Designing a minibinder against a MerR regulator

The target is a DNA-binding transcriptional MerR regulator from Actinomycetes: MAGHLQIGEVAERTGLSLRTIRYYGEVDLVSPSSRSEGGFRLYTEHDVERLQVVKRMKPLDFTLEEMREVLSVLDRLEAAGPADRADLLADLTRVRAEAEARRTRLRAKLDAAEAFLADLDRTLGA

The starting design is a 64-residue minibinder: SELEARLKFLQDMLAYFEEELDELVRRKAPDDLDEEERAYADFLEFMILLHMEMIERVRARLAQ

In silico complex, binder last:
Amino acid sequence: MAGHLQIGEVAERTGLSLRTIRYYGEVDLVSPSSRSEGGFRLYTEHDVERLQVVKRMKPLDFTLEEMREVLSVLDRLEAAGPADRADLLADLTRVRAEAEARRTRLRAKLDAAEAFLADLDRTLGA
Amino acid sequence: SELEARLKFLQDMLAYFEEELDELVRRKAPDDLDEEERAYADFLEFMILLHMEMIERVRARLAQ
Repeated sequence: MAGHLQIGEVAERTGLSLRTIRYYGEVDLVSPSSRSEGGFRLYTEHDVERLQVVKRMKPLDFTLEEMREVLSVLDRLEAAGPADRADLLADLTRVRAEAEARRTRLRAKLDAAEAFLADLDRTLGA
Repeated sequence: SELEARLKFLQDMLAYFEEELDELVRRKAPDDLDEEERAYADFLEFMILLHMEMIERVRARLAQ
């Protein structure tokens, strides 16, 4: 069945655990698109893409609700006519600004970690 | 038939394991699970994948 994946393959493609994928369905963040005749959750390539977006936002400390809002904007943008597009792009610009702020905070933490490692190296005689 | 009874048994077992995992993640986000809960989730995930495979094999035989 082209374009439909069971949860095991979704996990392999995304690198997410089954528990994480099922959790995102339970909280209606990314729900399976359909079910097989046997009741198995089926995911499309679009569902995998949504899971990849979530996976990339999680390390930036976006909340569940913030991730839900971003997925909603992305979905609406795909379906938008010209009249709605400007507002949706403005929403994404705000998301980009928030992601930029979070990236800046992460860089500061990385810089601090690198400084500590350099201190240790000097102590160890490197 | 015997294959149909086996399919029913496997489906019941799968449903049990799926509900256990869903209940666990309903209570806590996966990142918040403690060591024992993570070990149980590991077991449940293995059992889910195993039973999905067994069900598919039985269904293939029934379709012949």

The site has a polar side, built around the target's helical residues L18, R19, R22, Y23 and E26, and a more hydrophobic patch around I7 and the strand residue F40. The target's R41 and K58 add further positive charge. The binder meets this surface with two helices and the loop between them, pairing acidic side chains with the target's basic ones and laying nonpolar side chains against L18, Y23 and F40.

All structures and changes in binding described here come from computation, and none has been measured. Each variant is made from the running best and compared with it. Replacements always refer to the binder.

1. With L14I and V25K together, computed binding goes down sharply. In the starting design, both positions lie in helix 1, with L14 against the target's F40 and V25 against its R19 and Y23. The variant has no reliable docked structure. A lysine beside R19 could be repelled, and a β-branched isoleucine could fit F40 poorly, but the two effects cannot be separated.

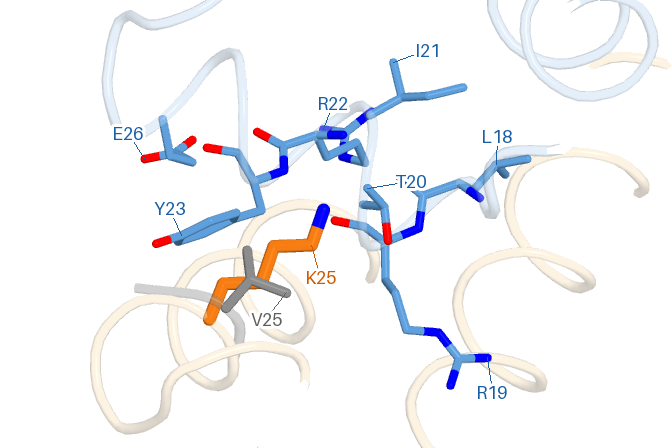
V25K near the target's R19, R22, Y23 and E26, with the variant laid onto the earlier design's pose; in close-ups the old side chain is gray, the new one orange and the target's residues blue. These views use one predicted model apiece and draw its polar contacts as dashes; the discussion ignores those that don't recur across predictions.

2. D22Y sends computed binding far down. The helix 1 aspartate forms salt bridges with the target's R22 and R41, despite lying close to the like-charged E26. With tyrosine, the model cannot place the binder with confidence. Losing the charge that pairs with these arginines is a likely cause, and the bulky ring may add to it.

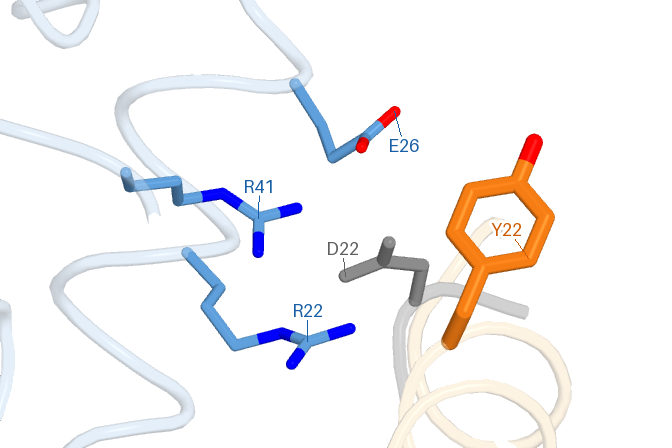
D22Y with the target's R22, E26 and R41.

3. The replacement M52Q also takes computed binding a long way down. From helix 2, M52 nestles against the target's Q6, I7 and F40, whereas the glutamine variant finds no dependable binding position. The two side chains are similar in length, which suggests that a polar amide is ill suited to this largely hydrophobic spot.

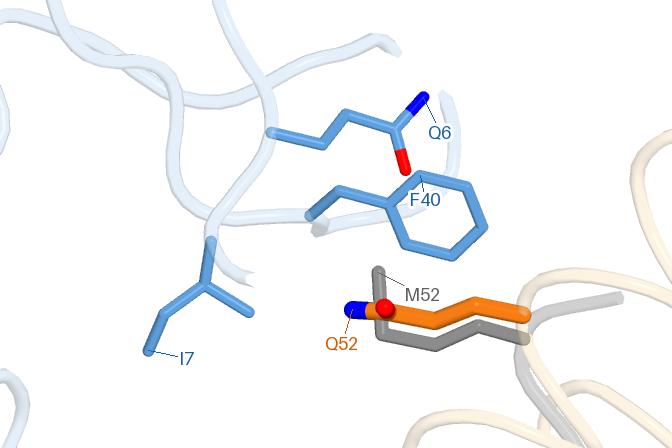
M52Q with the target's Q6, I7 and F40.

4. Pairing L21W with R59M makes computed binding go down steeply. L21 in helix 1 rests on the target's R19 and R22, while R59 in helix 2 only grazes G38 and F40. The variant's placement is too uncertain to yield contacts. Tryptophan may be too large for the space beside the arginines, though this variant alone cannot assign the loss.

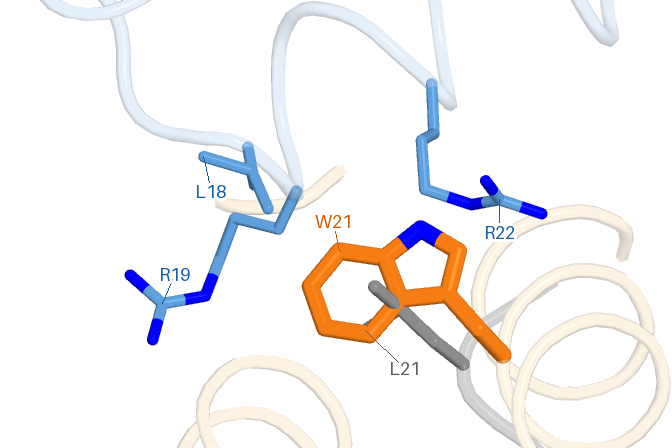
L21W with the target's L18, R19 and R22.

5. After E45D, computed binding goes down by a wide margin. E45 in helix 2 lies against the target's L18 and R19, accepts a hydrogen bond from the R19 backbone and forms a salt bridge with its side chain. No trustworthy complex emerges with aspartate. The charge is the same but the side chain is one methylene shorter, so exact reach probably matters.

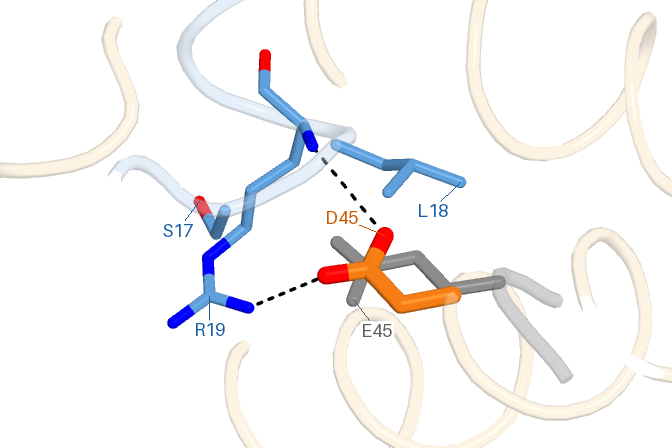
E45D with the target's S17, L18 and R19.

6. With R38K, computed binding goes up, and this variant becomes the running best. The position is in helix 2, and both arginine and lysine only brush the target's R19. The positive charge is also retained, so the contacts do not explain the gain.

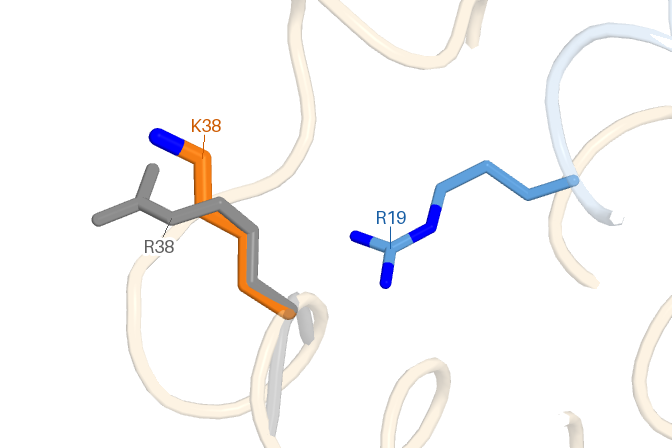
R38K with the target's R19.

7. M52A brings computed binding down heavily, and the binder's position on the target becomes uncertain. Alanine is nonpolar and favors helices, but its methyl group is probably too small to fill methionine's place against the target's Q6, I7 and F40. Read alongside M52Q, this suggests that the position needs both bulk and hydrophobic character.

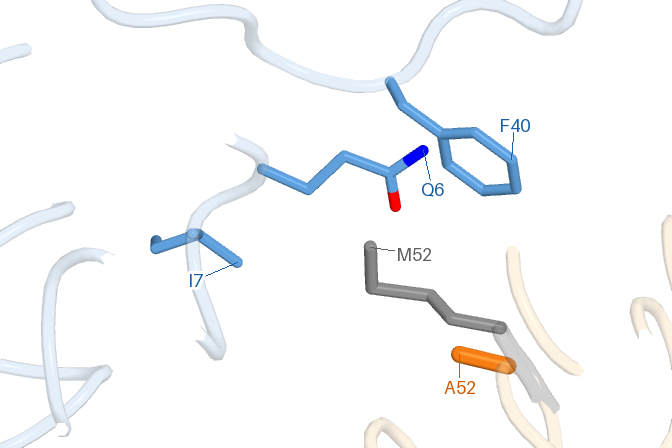
M52A with the target's Q6, I7 and F40.

8. Computed binding goes up with L14Y and R59M, and both join R38K in the running best. Y14 keeps leucine's contact with the target's F40, now offering one aromatic ring to another. M59 settles against the target's E37 and G38, where arginine only skimmed G38. Elsewhere, the binder's E18 gains a salt bridge to R41, while its L21 loses contact with R22 and its I48 with L18.

Better packing around F40 and the neighboring loop is a plausible reason, but neither replacement can take the credit alone. The presence of R59M here does make L21W the likelier cause of the drop in variant 4.

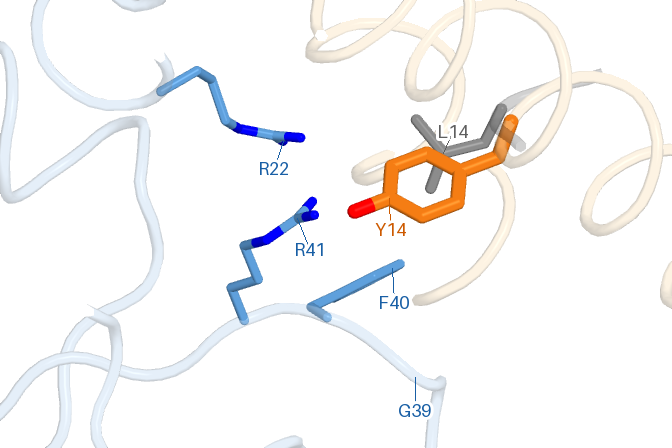
L14Y with the target's R22, G39, F40 and R41.

9. V58T leaves computed binding about level and is not kept. Neither valine nor the similarly shaped threonine makes a lasting contact with the target from this helix 2 position, so the added hydroxyl has no evident partner there.

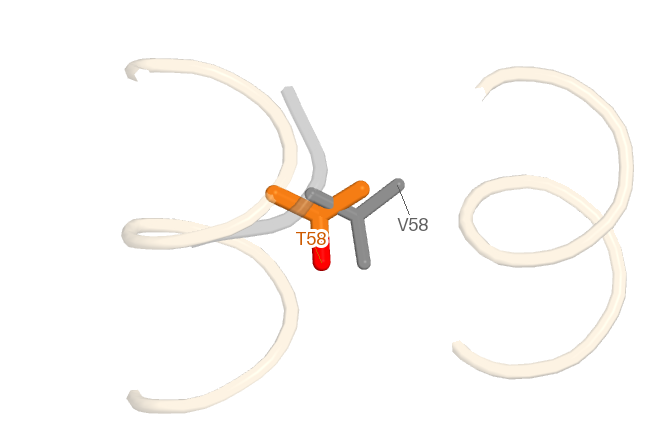
V58T, with no target residue close enough to be drawn.

10. When L33K is combined with E45R, computed binding goes down severely, and no convincing docked structure remains. The loop residue L33 lightly touches the target's R19, and E45 is paired with that same arginine. Reversing the charge at position 45 would be expected to turn attraction into repulsion, but the lysine adds positive charge nearby too, so either or both may be responsible.

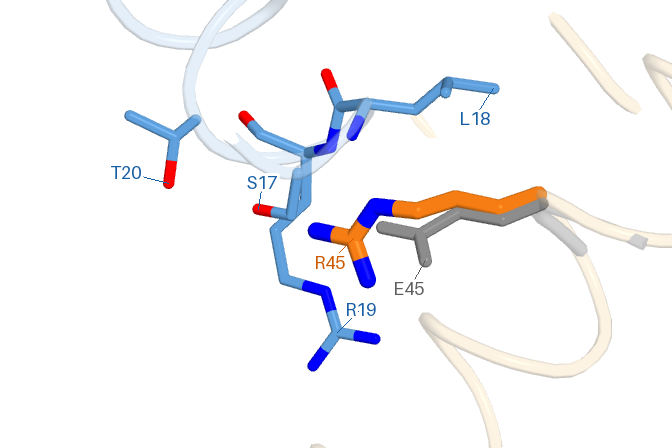
E45R with the target's S17, L18, R19 and T20, with the variant laid onto the earlier design's pose.

11. Computed binding holds roughly steady with M47Q, and the running best stays as it is. Neither side chain at this helix 2 position consistently meets the target, although the neighboring I48 regains its contact with the target's L18. The same exchange is costly at position 52, probably because that methionine sits in the interface.

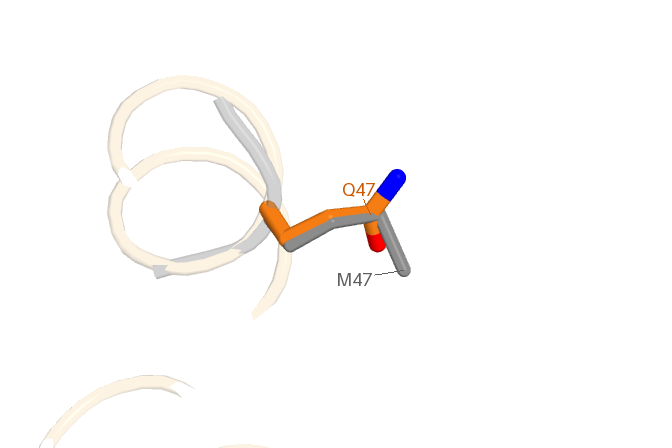
M47Q, with no target residue close enough to be drawn.

12. L21I makes little difference to computed binding and is not carried forward. In the running best, L21 lies against the target's L18 and R19; isoleucine keeps only the R19 contact. The position seems to accept a change of branching when size and hydrophobicity are preserved.

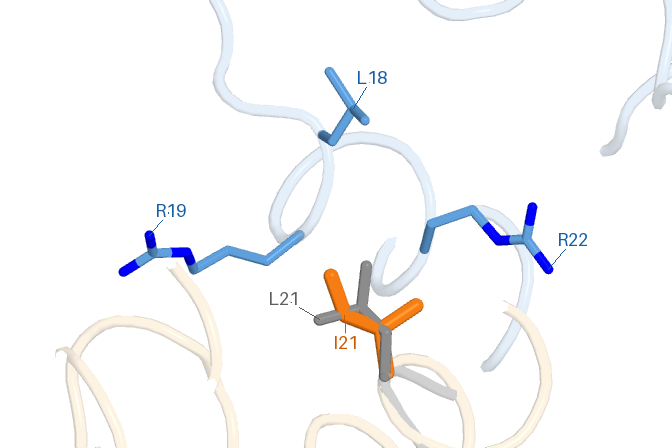
L21I with the target's L18, R19 and R22.

13. With R26H, computed binding goes down. The helix 1 arginine forms a salt bridge with the target's E26, which the shorter and mostly uncharged histidine scarcely reaches. The binder's P30 gains a contact with T20, but its E18 no longer packs against R22, nor its L21 against R19. The missing salt bridge is the most direct candidate for the decline.

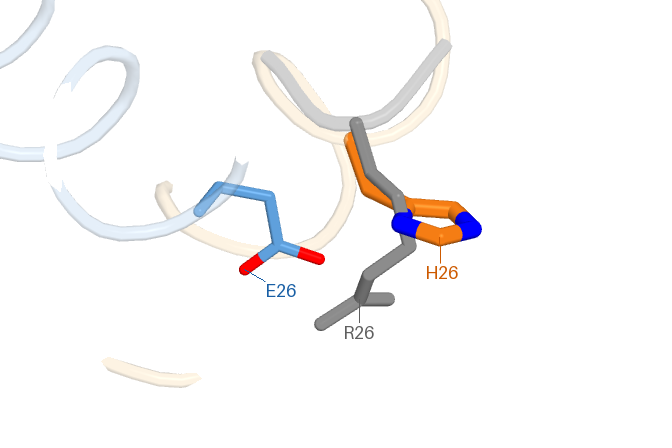
R26H with the target's E26.

14. L33R drives computed binding far down. Leucine's light touch on the target's R19 gives way to an arginine with no stable target contact, and the interface rearranges. Among other shifts, the binder's D32 gains a salt bridge with R19, while its R26 loses the one with E26. Leucine may help hold the loop in shape, or added positive charge may be unwelcome near R19. Either reading means that L33K could have contributed to the loss in variant 10.

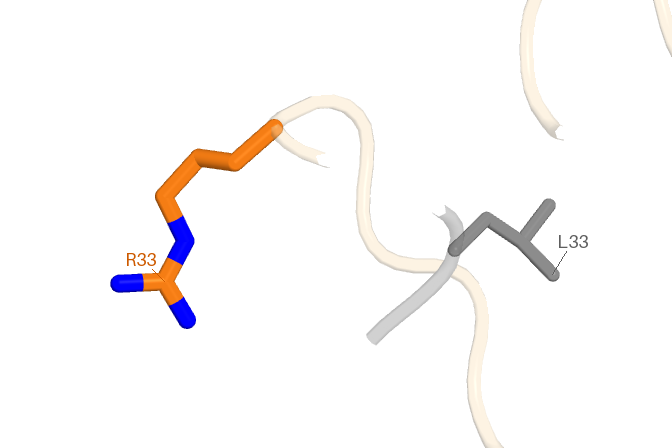
L33R, with the old binder laid onto the new pose and no target residue close enough to be drawn.

15. Together, E18D and V25L leave computed binding essentially unchanged, and neither is kept. In helix 1, D18 preserves the salt bridges to the target's R22 and R41, trading packing against R22 for a backbone hydrogen bond. L25 adds R22 to valine's contacts with R19 and Y23. The binder's L21 shifts from R19 to R22, and its M59 loses G38. Both replacements conserve the chemistry of their positions, which may be why the pair is tolerated.

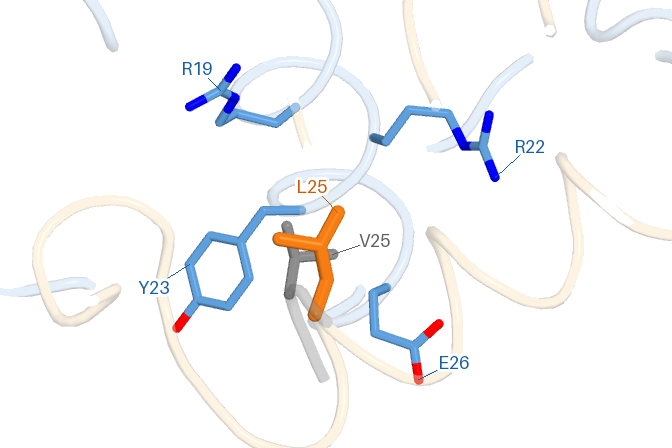
V25L with the target's R19, R22, Y23 and E26.

16. The pair E18Y and E56Q gives about the same computed binding as the running best and is set aside. Y18 gives up the salt bridges but lies against the target's I7, R22 and R41 and hydrogen bonds to R22. In helix 2, Q56 retains glutamate's hydrogen bond to Q6 and its contact with F40. The binder's Q11 also gains a hydrogen bond to the G38 backbone, and its I48 meets L18 again. These new interactions may offset the lost charge pairing.

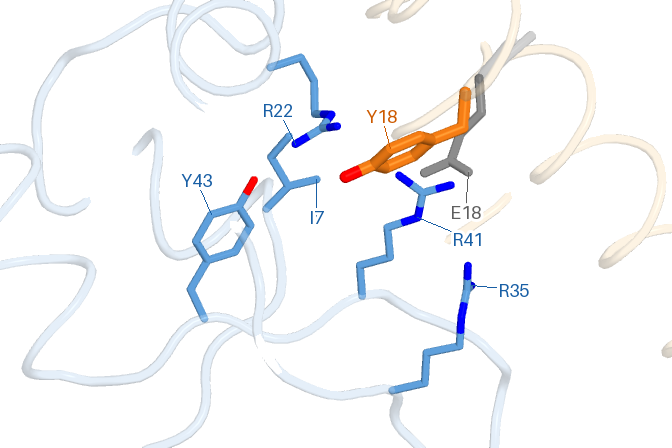
E18Y with the target's I7, R22, R35, R41 and Y43.

17. Computed binding goes down with L49I and I55Q. Both helix 2 positions keep their partners, the target's L18 and F40 respectively, although the binder's M59 slips away from G38. A polar glutamine may suit F40 less well, or isoleucine may fit L18 less snugly than leucine. The variant does not distinguish between these possibilities.

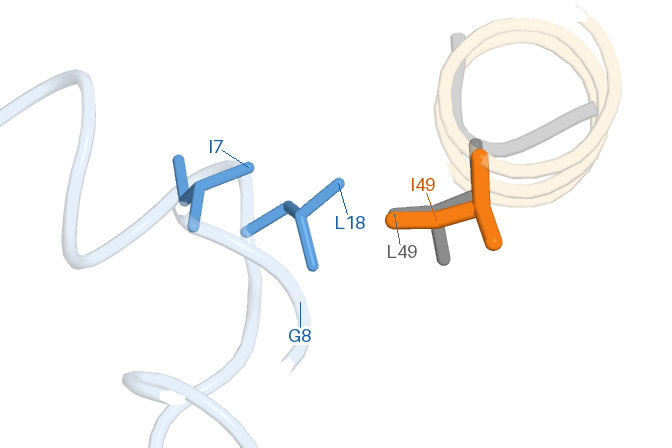
L49I with the target's I7, G8 and L18.

18. E45D, now made in the running best that carries Y14, K38 and M59, again takes computed binding far down. This time there is a structure to inspect. D45 keeps the salt bridge with the target's R19 and the contact with L18, but it no longer packs against R19, and its hydrogen bond moves to the L18 backbone. The binder's P30 also shifts from R19 to T20. A salt bridge alone appears insufficient, and glutamate's extra length probably sets the fit around R19.

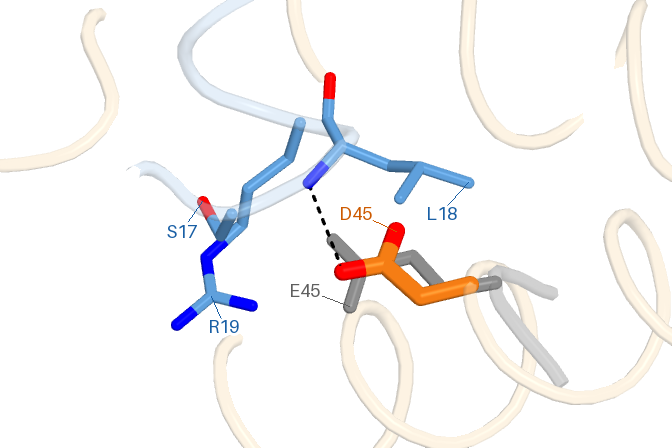
E45D with the target's S17, L18 and R19.

The best design overall is variant 8, which carries L14Y, R38K and R59M. Its computed binding is far above that of the starting design, and its interface is predicted with confidence.

Its sequence is: SELEARLKFLQDMYAYFEEELDELVRRKAPDDLDEEEKAYADFLEFMILLHMEMIERVMARLAQ

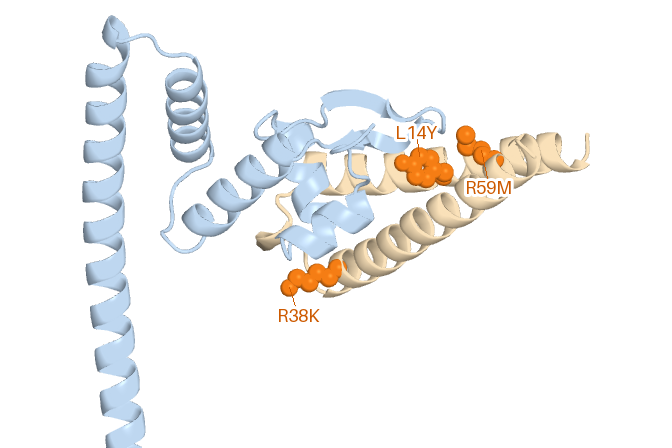
The whole final complex, with the target pale blue, the binder pale orange and the side chains that differ from the start as orange spheres.

On the polar side of this target, the predictions favor precisely placed charges: glutamate at binder position 45 for the target's R19, aspartate at 22 for R22 and R41, and arginine at 26 for E26. Position 18 appears more flexible, accepting aspartate or tyrosine in the pairs tried. The binder's D42 and D31 also form salt bridges, to R19 and K58, but are never varied. Medium-sized aliphatic side chains suit positions 21 and 25, beside the target's R19.

Around the target's F40, the predictions favor substantial, largely nonpolar side chains, most clearly methionine at binder position 52. Tyrosine at 14 and methionine at 59 are favored as a pair, and L49 and I55 are best left in place. Lysine is preferred to arginine at 38 for reasons the contacts leave open, while positions 47 and 58 tolerate the polar replacements tried.

The predictions argue against shortening E45, making position 52 small or polar, putting tyrosine at 22 or histidine at 26, and placing arginine at 33. With less certainty, because these come in pairs, they also disfavor tryptophan at 21 and positive charge at 25 or 45, close to the target's R19.